Engineer: The target is LolD, the ATP-binding protein of the bacterial lipoprotein-releasing system, and the binder is an 84-residue minibinder.

Target: MSSTVLTLSGVSHSYGRTQALRDATLSVAPGEVVAVTGPSGCGKSTLLLLAAGVLRAQTGRVVVAGSELSGADDTARAVVRRRSVGLVLQFGQLVPDLPVLDNVALPLLLEGHPADDARAAAAGWLDRVGLAIGPDTLPAQLSGGQAQLAAAARALVHGPALLLADEPTASLDTRSGRALLDLMLSSTVSAGGAVLLVTHDNIVAARADREVRLRGGVIEHEVALS

Starting binder: MSEIEELINELIELLENFDIKNVEEIRKKLEKIAKKLGGARKEILLFYADELEELEEEKDEKEIKRLVKRLINFIKSGFDPDYI

Modelled complex:
Amino acid sequence: MSSTVLTLSGVSHSYGRTQALRDATLSVAPGEVVAVTGPSGCGKSTLLLLAAGVLRAQTGRVVVAGSELSGADDTARAVVRRRSVGLVLQFGQLVPDLPVLDNVALPLLLEGHPADDARAAAAGWLDRVGLAIGPDTLPAQLSGGQAQLAAAARALVHGPALLLADEPTASLDTRSGRALLDLMLSSTVSAGGAVLLVTHDNIVAARADREVRLRGGVIEHEVALS
Amino acid sequence: MSEIEELINELIELLENFDIKNVEEIRKKLEKIAKKLGGARKEILLFYADELEELEEEKDEKEIKRLVKRLINFIKSGFDPDYI
């Protein structure tokens, strides 16, 4: 139970005739940061989406925070995702009709937290990521970099056991990107959480405890970083 | 109105007025939108395009209707993975 936060065992997944993952096996321990690297289109985002429970694994086993997602229905996977997972995708994925503040509060609101408490926590995280906005600011009013900061705040607001990040700093300048990555990694690791970080950037990957290389849907090998 | 916004609106209309005869058109629009979005959103849309095709071949109307509802929610949320 507490020996890993994320386990993928023999996971395969295809889109039509394209096999995105083949027999992928990977685990991430509490407090561990693992980088997944490889060329564009090699299955990195697919692996991350399966770990998030967004996609249902076609074969193999997926366990997140002690809950088996393989074989679980949509509702059960959504519960695990909402409670245990923070997900940061390359593009800011904010609900366009909600203010940015309410977007960041959303994981807490969906878990039934009082609205004032959820918004206070969200405002605190917006401050921590360095995004100064008003309470009625909408996602369309943000730059791509600002949307990414807000998406990261949303992913962190509920203290996830597993943080899944897909190119989280690609839309940020170098200084802002390093600051956000430092915050994401330190806040998650210090709480005993695990991080799976998908990136093509060797400088970003070097922040991880180990690197897993993916090519043509297959994990080629793992490299300890230190 | 951008080309992608027009495609999304057409897709929502097909999904909200779902008819099994339109499954191929829905699948093609999902794939076209996926190509324009890229990244994780592309992969999610391609996954559901494949599932829709498989469910149609199996003639599983109950699961097709369930999938259609999930797609509507996902699209209306602005393609937010938390809504799928």

What is the site like?

Analyst: It spans helices, strands and loops, mixing nonpolar and charged residues. Structures and outcomes here are computed rather than measured, with each change judged from its predicted interface.

Engineer: Round one gives the binder lysine in place of Ala40, valine in place of Ile44 and isoleucine in place of Phe47 on helix 3, plus alanine in place of Ser77 on helix 4. What happens?

Analyst: The starting binder has no reliable placement on LolD, so its contacts are unknown. The predicted effect is negative, and the placement stays uncertain.

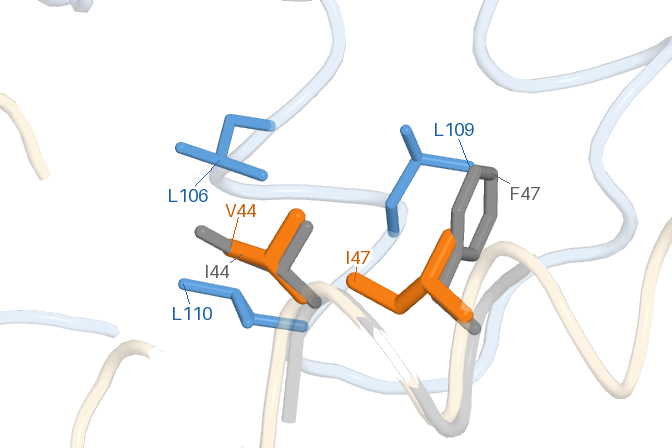
Superimposed changes to Ile47 and Val44 with target Leu106, Leu109 and Leu110, showing old side chains gray, new ones orange and target residues blue. Throughout, dashed lines are the polar contacts of just the one model drawn; some don't hold up in repeat predictions, and the text doesn't count them.

Engineer: What about leucine in place of Asp50 on helix 3 and glycine in place of Asp80 in the tail loop?

Analyst: The modelled interaction gets weaker. Two negative charges go, but no dependable contacts explain the result.

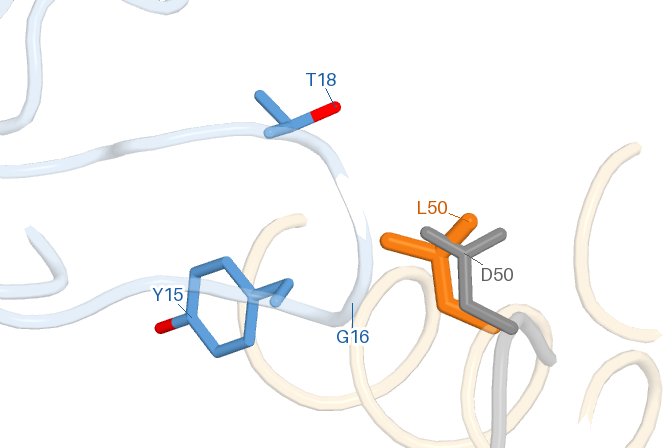
The change to Leu50, superimposed, with target Tyr15, Gly16 and Thr18.

Engineer: And methionine in place of Tyr48, isoleucine in place of Ser77, and tyrosine in place of both Asp50 and the tail's Pro81?

Analyst: This set also has a negative predicted effect, with the binder still unsettled.

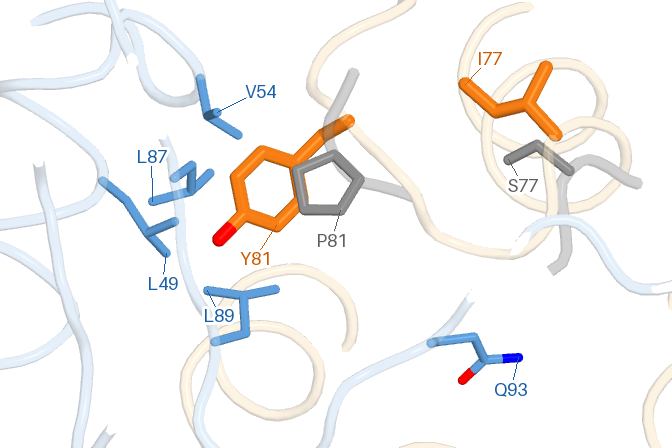
The changes to Tyr81 and Ile77 with target Val54, Leu87 and Leu89.

Engineer: Phenylalanine in place of Arg41 and asparagine in place of Asp50, both on helix 3?

Analyst: Together they weaken the modelled interaction, again without a trustworthy structure to interpret.

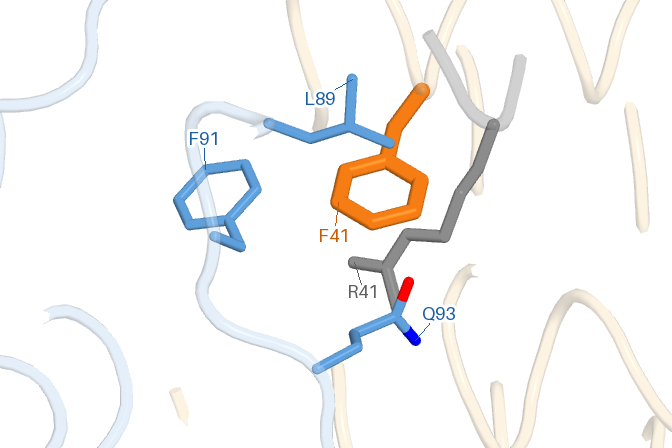
The change to Phe41 with target Leu89, Phe91 and Gln93.

Engineer: How about asparagine in place of loop residue Asp19, methionine in place of Leu46, tyrosine in place of Phe47 and proline in place of Asp80?

Analyst: The predicted effect is negative. Placement remains doubtful, and no single change can be blamed.

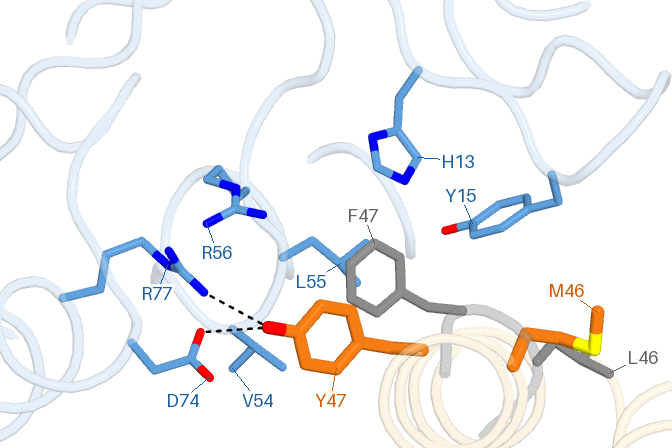
The changes to Tyr47 and Met46 with target Tyr15, Leu55 and Arg56.

Engineer: Aspartate in place of Ser77, alone?

Analyst: The modelled interaction weakens, for no visible reason.

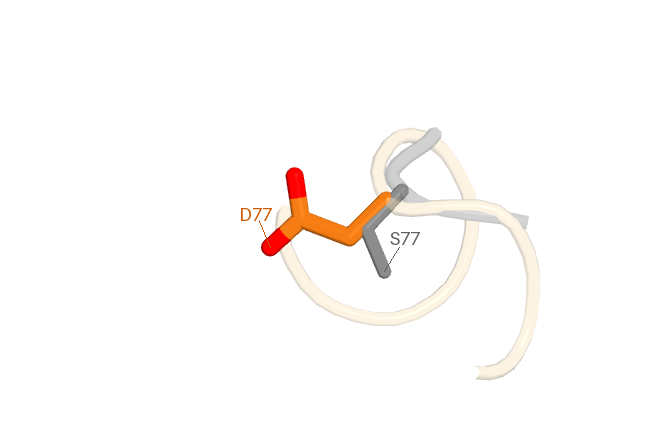
The change to Asp77, superimposed, with no target residue near enough to draw.

Engineer: Glutamate in place of Arg70, reversing a charge on helix 4?

Analyst: The predicted effect is about neutral. The binder is still unplaced, and the start remains the working design.

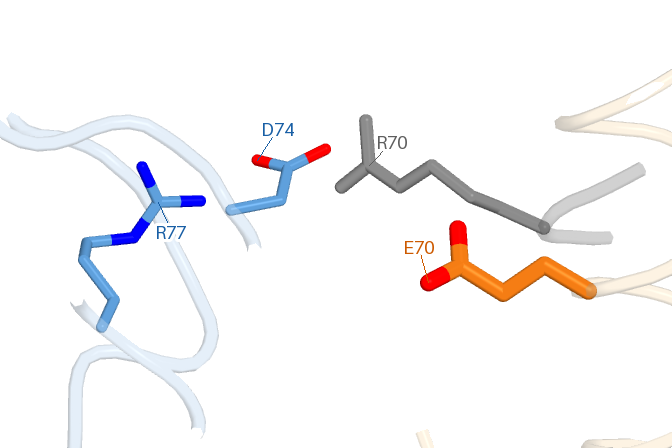
The change to Glu70 with target Asp74 and Arg77.

Engineer: Alanine in place of Pro81?

Analyst: The modelled interaction gets stronger, and this becomes the working design. The binder now has a credible placement, although Ala81 only grazes target Val54, Arg81, Leu87 and Leu89. Removing proline's ring may let the tail settle in this particular sequence, but such faint contacts explain little.

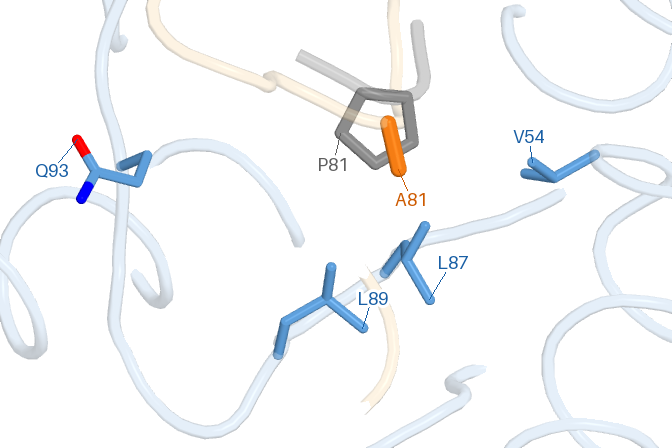
The change to Ala81 with target Val54, Leu87 and Leu89.

Engineer: What does arginine in place of Leu46 do?

Analyst: Leu46 rests against target Tyr15. The predicted effect is strongly negative, and the placement becomes uncertain again. The aromatic ring probably suits a compact nonpolar neighbour better than a long charged one, so Leu46 stays.

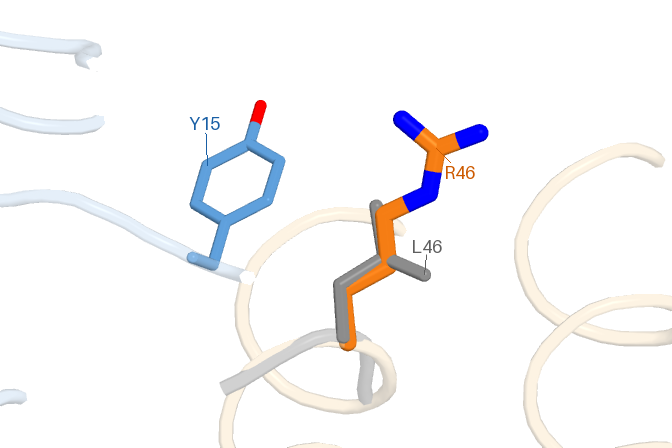
The change to Arg46, superimposed, with target Tyr15.

Engineer: Tyrosine in place of Phe47, with leucine in place of the tail's Asp82?

Analyst: Phe47 lies against target His13 and Leu55, while Asp82 forms a salt bridge with target Arg154. The predicted effect is positive, and both are kept. Tyr47 retains that packing and adds a hydrogen bond to the backbone of target Arg56. Leu82 trades the bridge for packing against target Leu106 and Arg154, and the backbone of binder Ala81 gains a hydrogen bond to target Arg81. The hydroxyl, the nonpolar surface or both may help, though Tyr47 did not rescue round five.

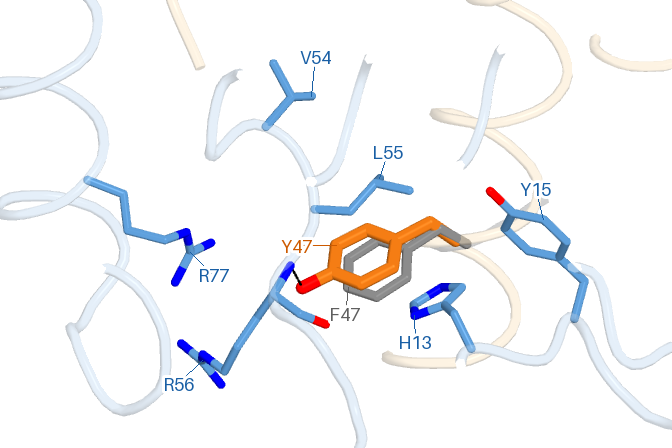
The change to Tyr47 with target His13, Leu55 and Arg56.

Engineer: Histidine in place of Glu43 on helix 3, and proline in place of Ala81?

Analyst: Glu43 touches target Tyr15, Ser45 and Thr46, hydrogen-bonding to Tyr15 and Thr46, and Ala81 has its backbone bond. The modelled interaction strengthens, so both enter the working design. His43 keeps only the Tyr15 packing, while Pro81 preserves the backbone bond and nestles against target Leu87 and Leu89. Proline may suit the tail now that its neighbour has changed, but its share cannot be separated from histidine's.

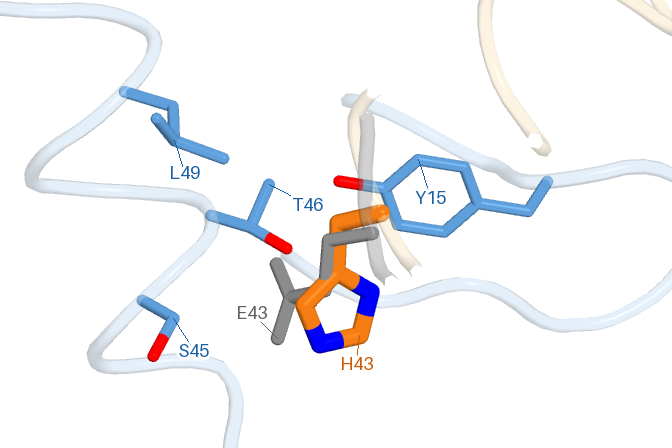
The change to His43 with target Tyr15, Ser45 and Thr46.

Engineer: Isoleucine in place of Arg70 and tyrosine in place of Ser77?

Analyst: Arg70 leans on target Asp74 and forms a salt bridge with it, while Ser77 skims target Leu94, Val95 and Pro96. The modelled interaction gets far weaker, with no reliable placement left. The lost charge pair or crowding by tyrosine could be responsible.

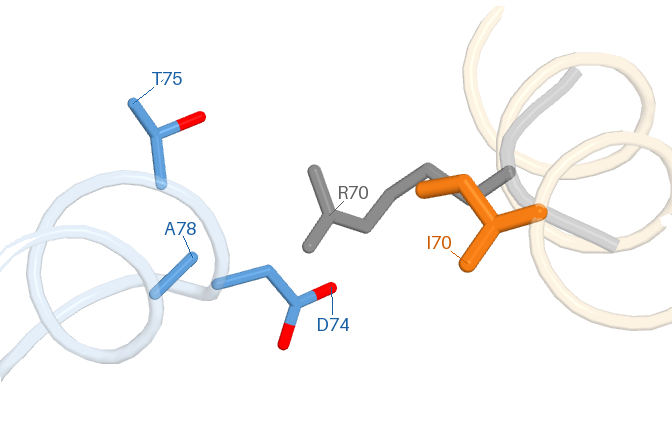
The change to Ile70, superimposed, with target Asp74, Thr75 and Ala78.

Engineer: What of tyrosine in place of Arg41, glycine in place of both Tyr47 and Asp50, and leucine in place of Arg70?

Analyst: Arg41 brushes target Phe91 and Gln93. Asp50 meets target Tyr15 and hydrogen-bonds to the Gly16 backbone, and Tyr47 and Arg70 sit as described. The predicted effect is strongly negative. Tyr41 gains packing with target Leu89 and Gln93 and a bond to the Phe91 backbone, but the glycines lose nearly all contact. Leu70 still touches target Asp74, whose salt bridge passes to binder Arg66, and Leu82 loses a contact with target Leu110. Glycine plausibly both empties the interface and loosens helix 3.

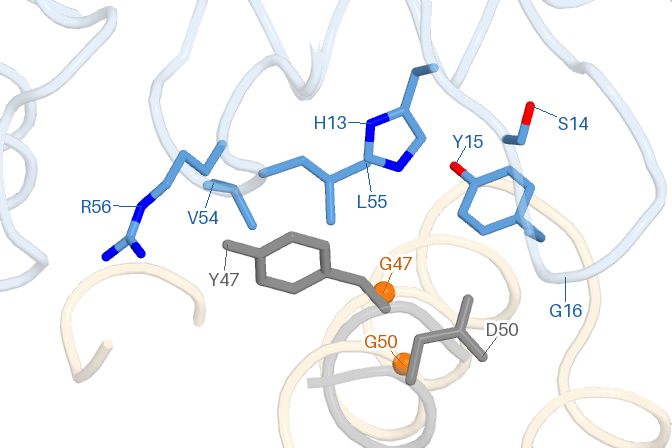
The changes to Gly47 and Gly50 with target Tyr15, Gly16, Leu55 and Arg56.

Engineer: Glycine in place of Phe79, in the tail?

Analyst: Phe79 hardly reaches target Gln93. The modelled interaction gets weaker. Gly79 makes similarly faint contact, but Leu82 slips off target Leu110, so phenylalanine may help shape the tail.

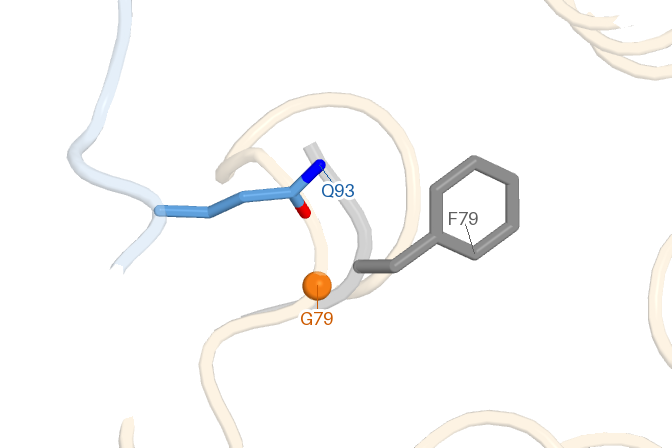
The change to Gly79 with target Gln93.

Engineer: Phenylalanine in place of Tyr47 and tyrosine in place of Leu82?

Analyst: Tyr47 has its packing and its bond to target Arg56, and Leu82 lies against target Leu106 and Leu110. The predicted effect is large and negative. Phe47 still packs but loses the bond, and Tyr82 meets target Pro107, Leu110 and Arg154. Despite some gains elsewhere, binder Tyr83 leaves target Leu106, binder Ile84 leaves target Val54 and Arg81, and binder Arg70 nears the like-charged target Arg77. The bulkier ring may displace the tail, though the missing hydroxyl could matter too.

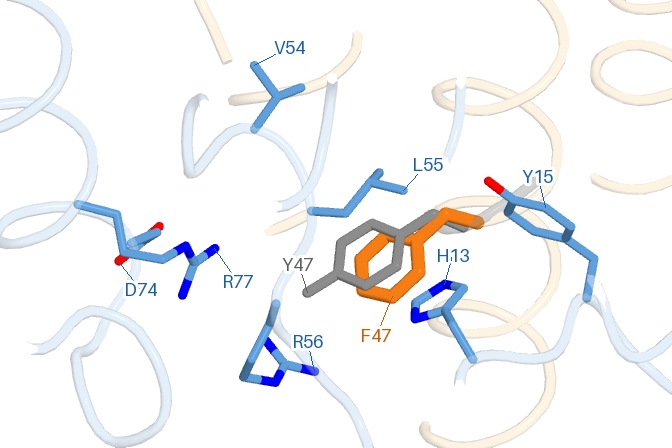
The change to Phe47 with target His13, Tyr15, Leu55 and Arg56.

Engineer: Isoleucine in place of Arg41, lysine in place of Leu67, phenylalanine in place of Tyr83 and valine in place of Ile84?

Analyst: Arg41 is peripheral, and Leu67 on helix 4 has no consistent contact. Tyr83 touches target Val95 and Leu106, while Ile84 touches target Val54 and bonds through its backbone to target Arg81. The modelled interaction gets stronger, and all four are kept. Lys67 forms a salt bridge with target Asp74, and Ile41 just grazes target Gln93. Phe83 and Val84 preserve the packing, though the backbone bond goes. Tyr47 shifts from target His13 to Arg56 and hydrogen-bonds to target Arg77, while binder Glu54 pairs with target Arg56. The new charge pairs are a plausible cause, but no change is isolated.

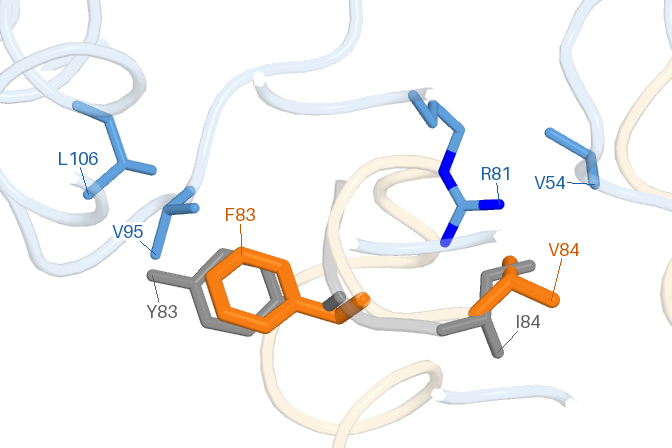
The changes to Val84 and Phe83 with target Val54, Arg81, Val95 and Leu106.

Engineer: Which design is best overall?

Analyst: That one, with a far stronger modelled interaction than the start. It carries Ile41, His43, Tyr47, Lys67, Leu82, Phe83 and Val84.

Final binder: MSEIEELINELIELLENFDIKNVEEIRKKLEKIAKKLGGAIKHILLYYADELEELEEEKDEKEIKRKVKRLINFIKSGFDPLFV

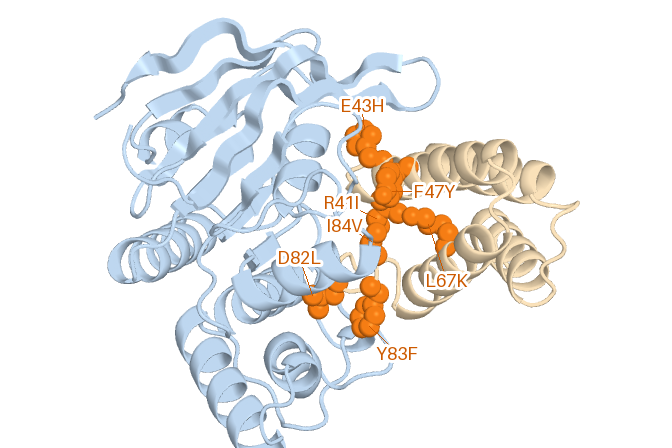
The whole complex, with the target pale blue, the binder pale orange and side chains that differ from the start as orange spheres.

Engineer: So what does this target want from a binder?

Analyst: On helix 3, the predictions favor nonpolar Ala40 and Ile44 beside target Leu49, and His43, Leu46 and Asp50 around target Tyr15. Position 47 suits a hydrogen-bonding aromatic ring by target Leu55 and Arg56. In the tail, they favor nonpolar residues from 81 to 84, covering target Val54, Leu87, Leu89, Val95 and Leu106. Opposite charges complete the interface: binder Glu51 and Glu54 with target Arg56, Lys67 with target Asp74, and Asp80 with target Arg154.

They disfavor arginine at binder position 46 and glycine at 79. Judging only from combined changes, they also argue against glycine at 47 and 50, nonpolar residues at 70, and tyrosine at 77 or 82.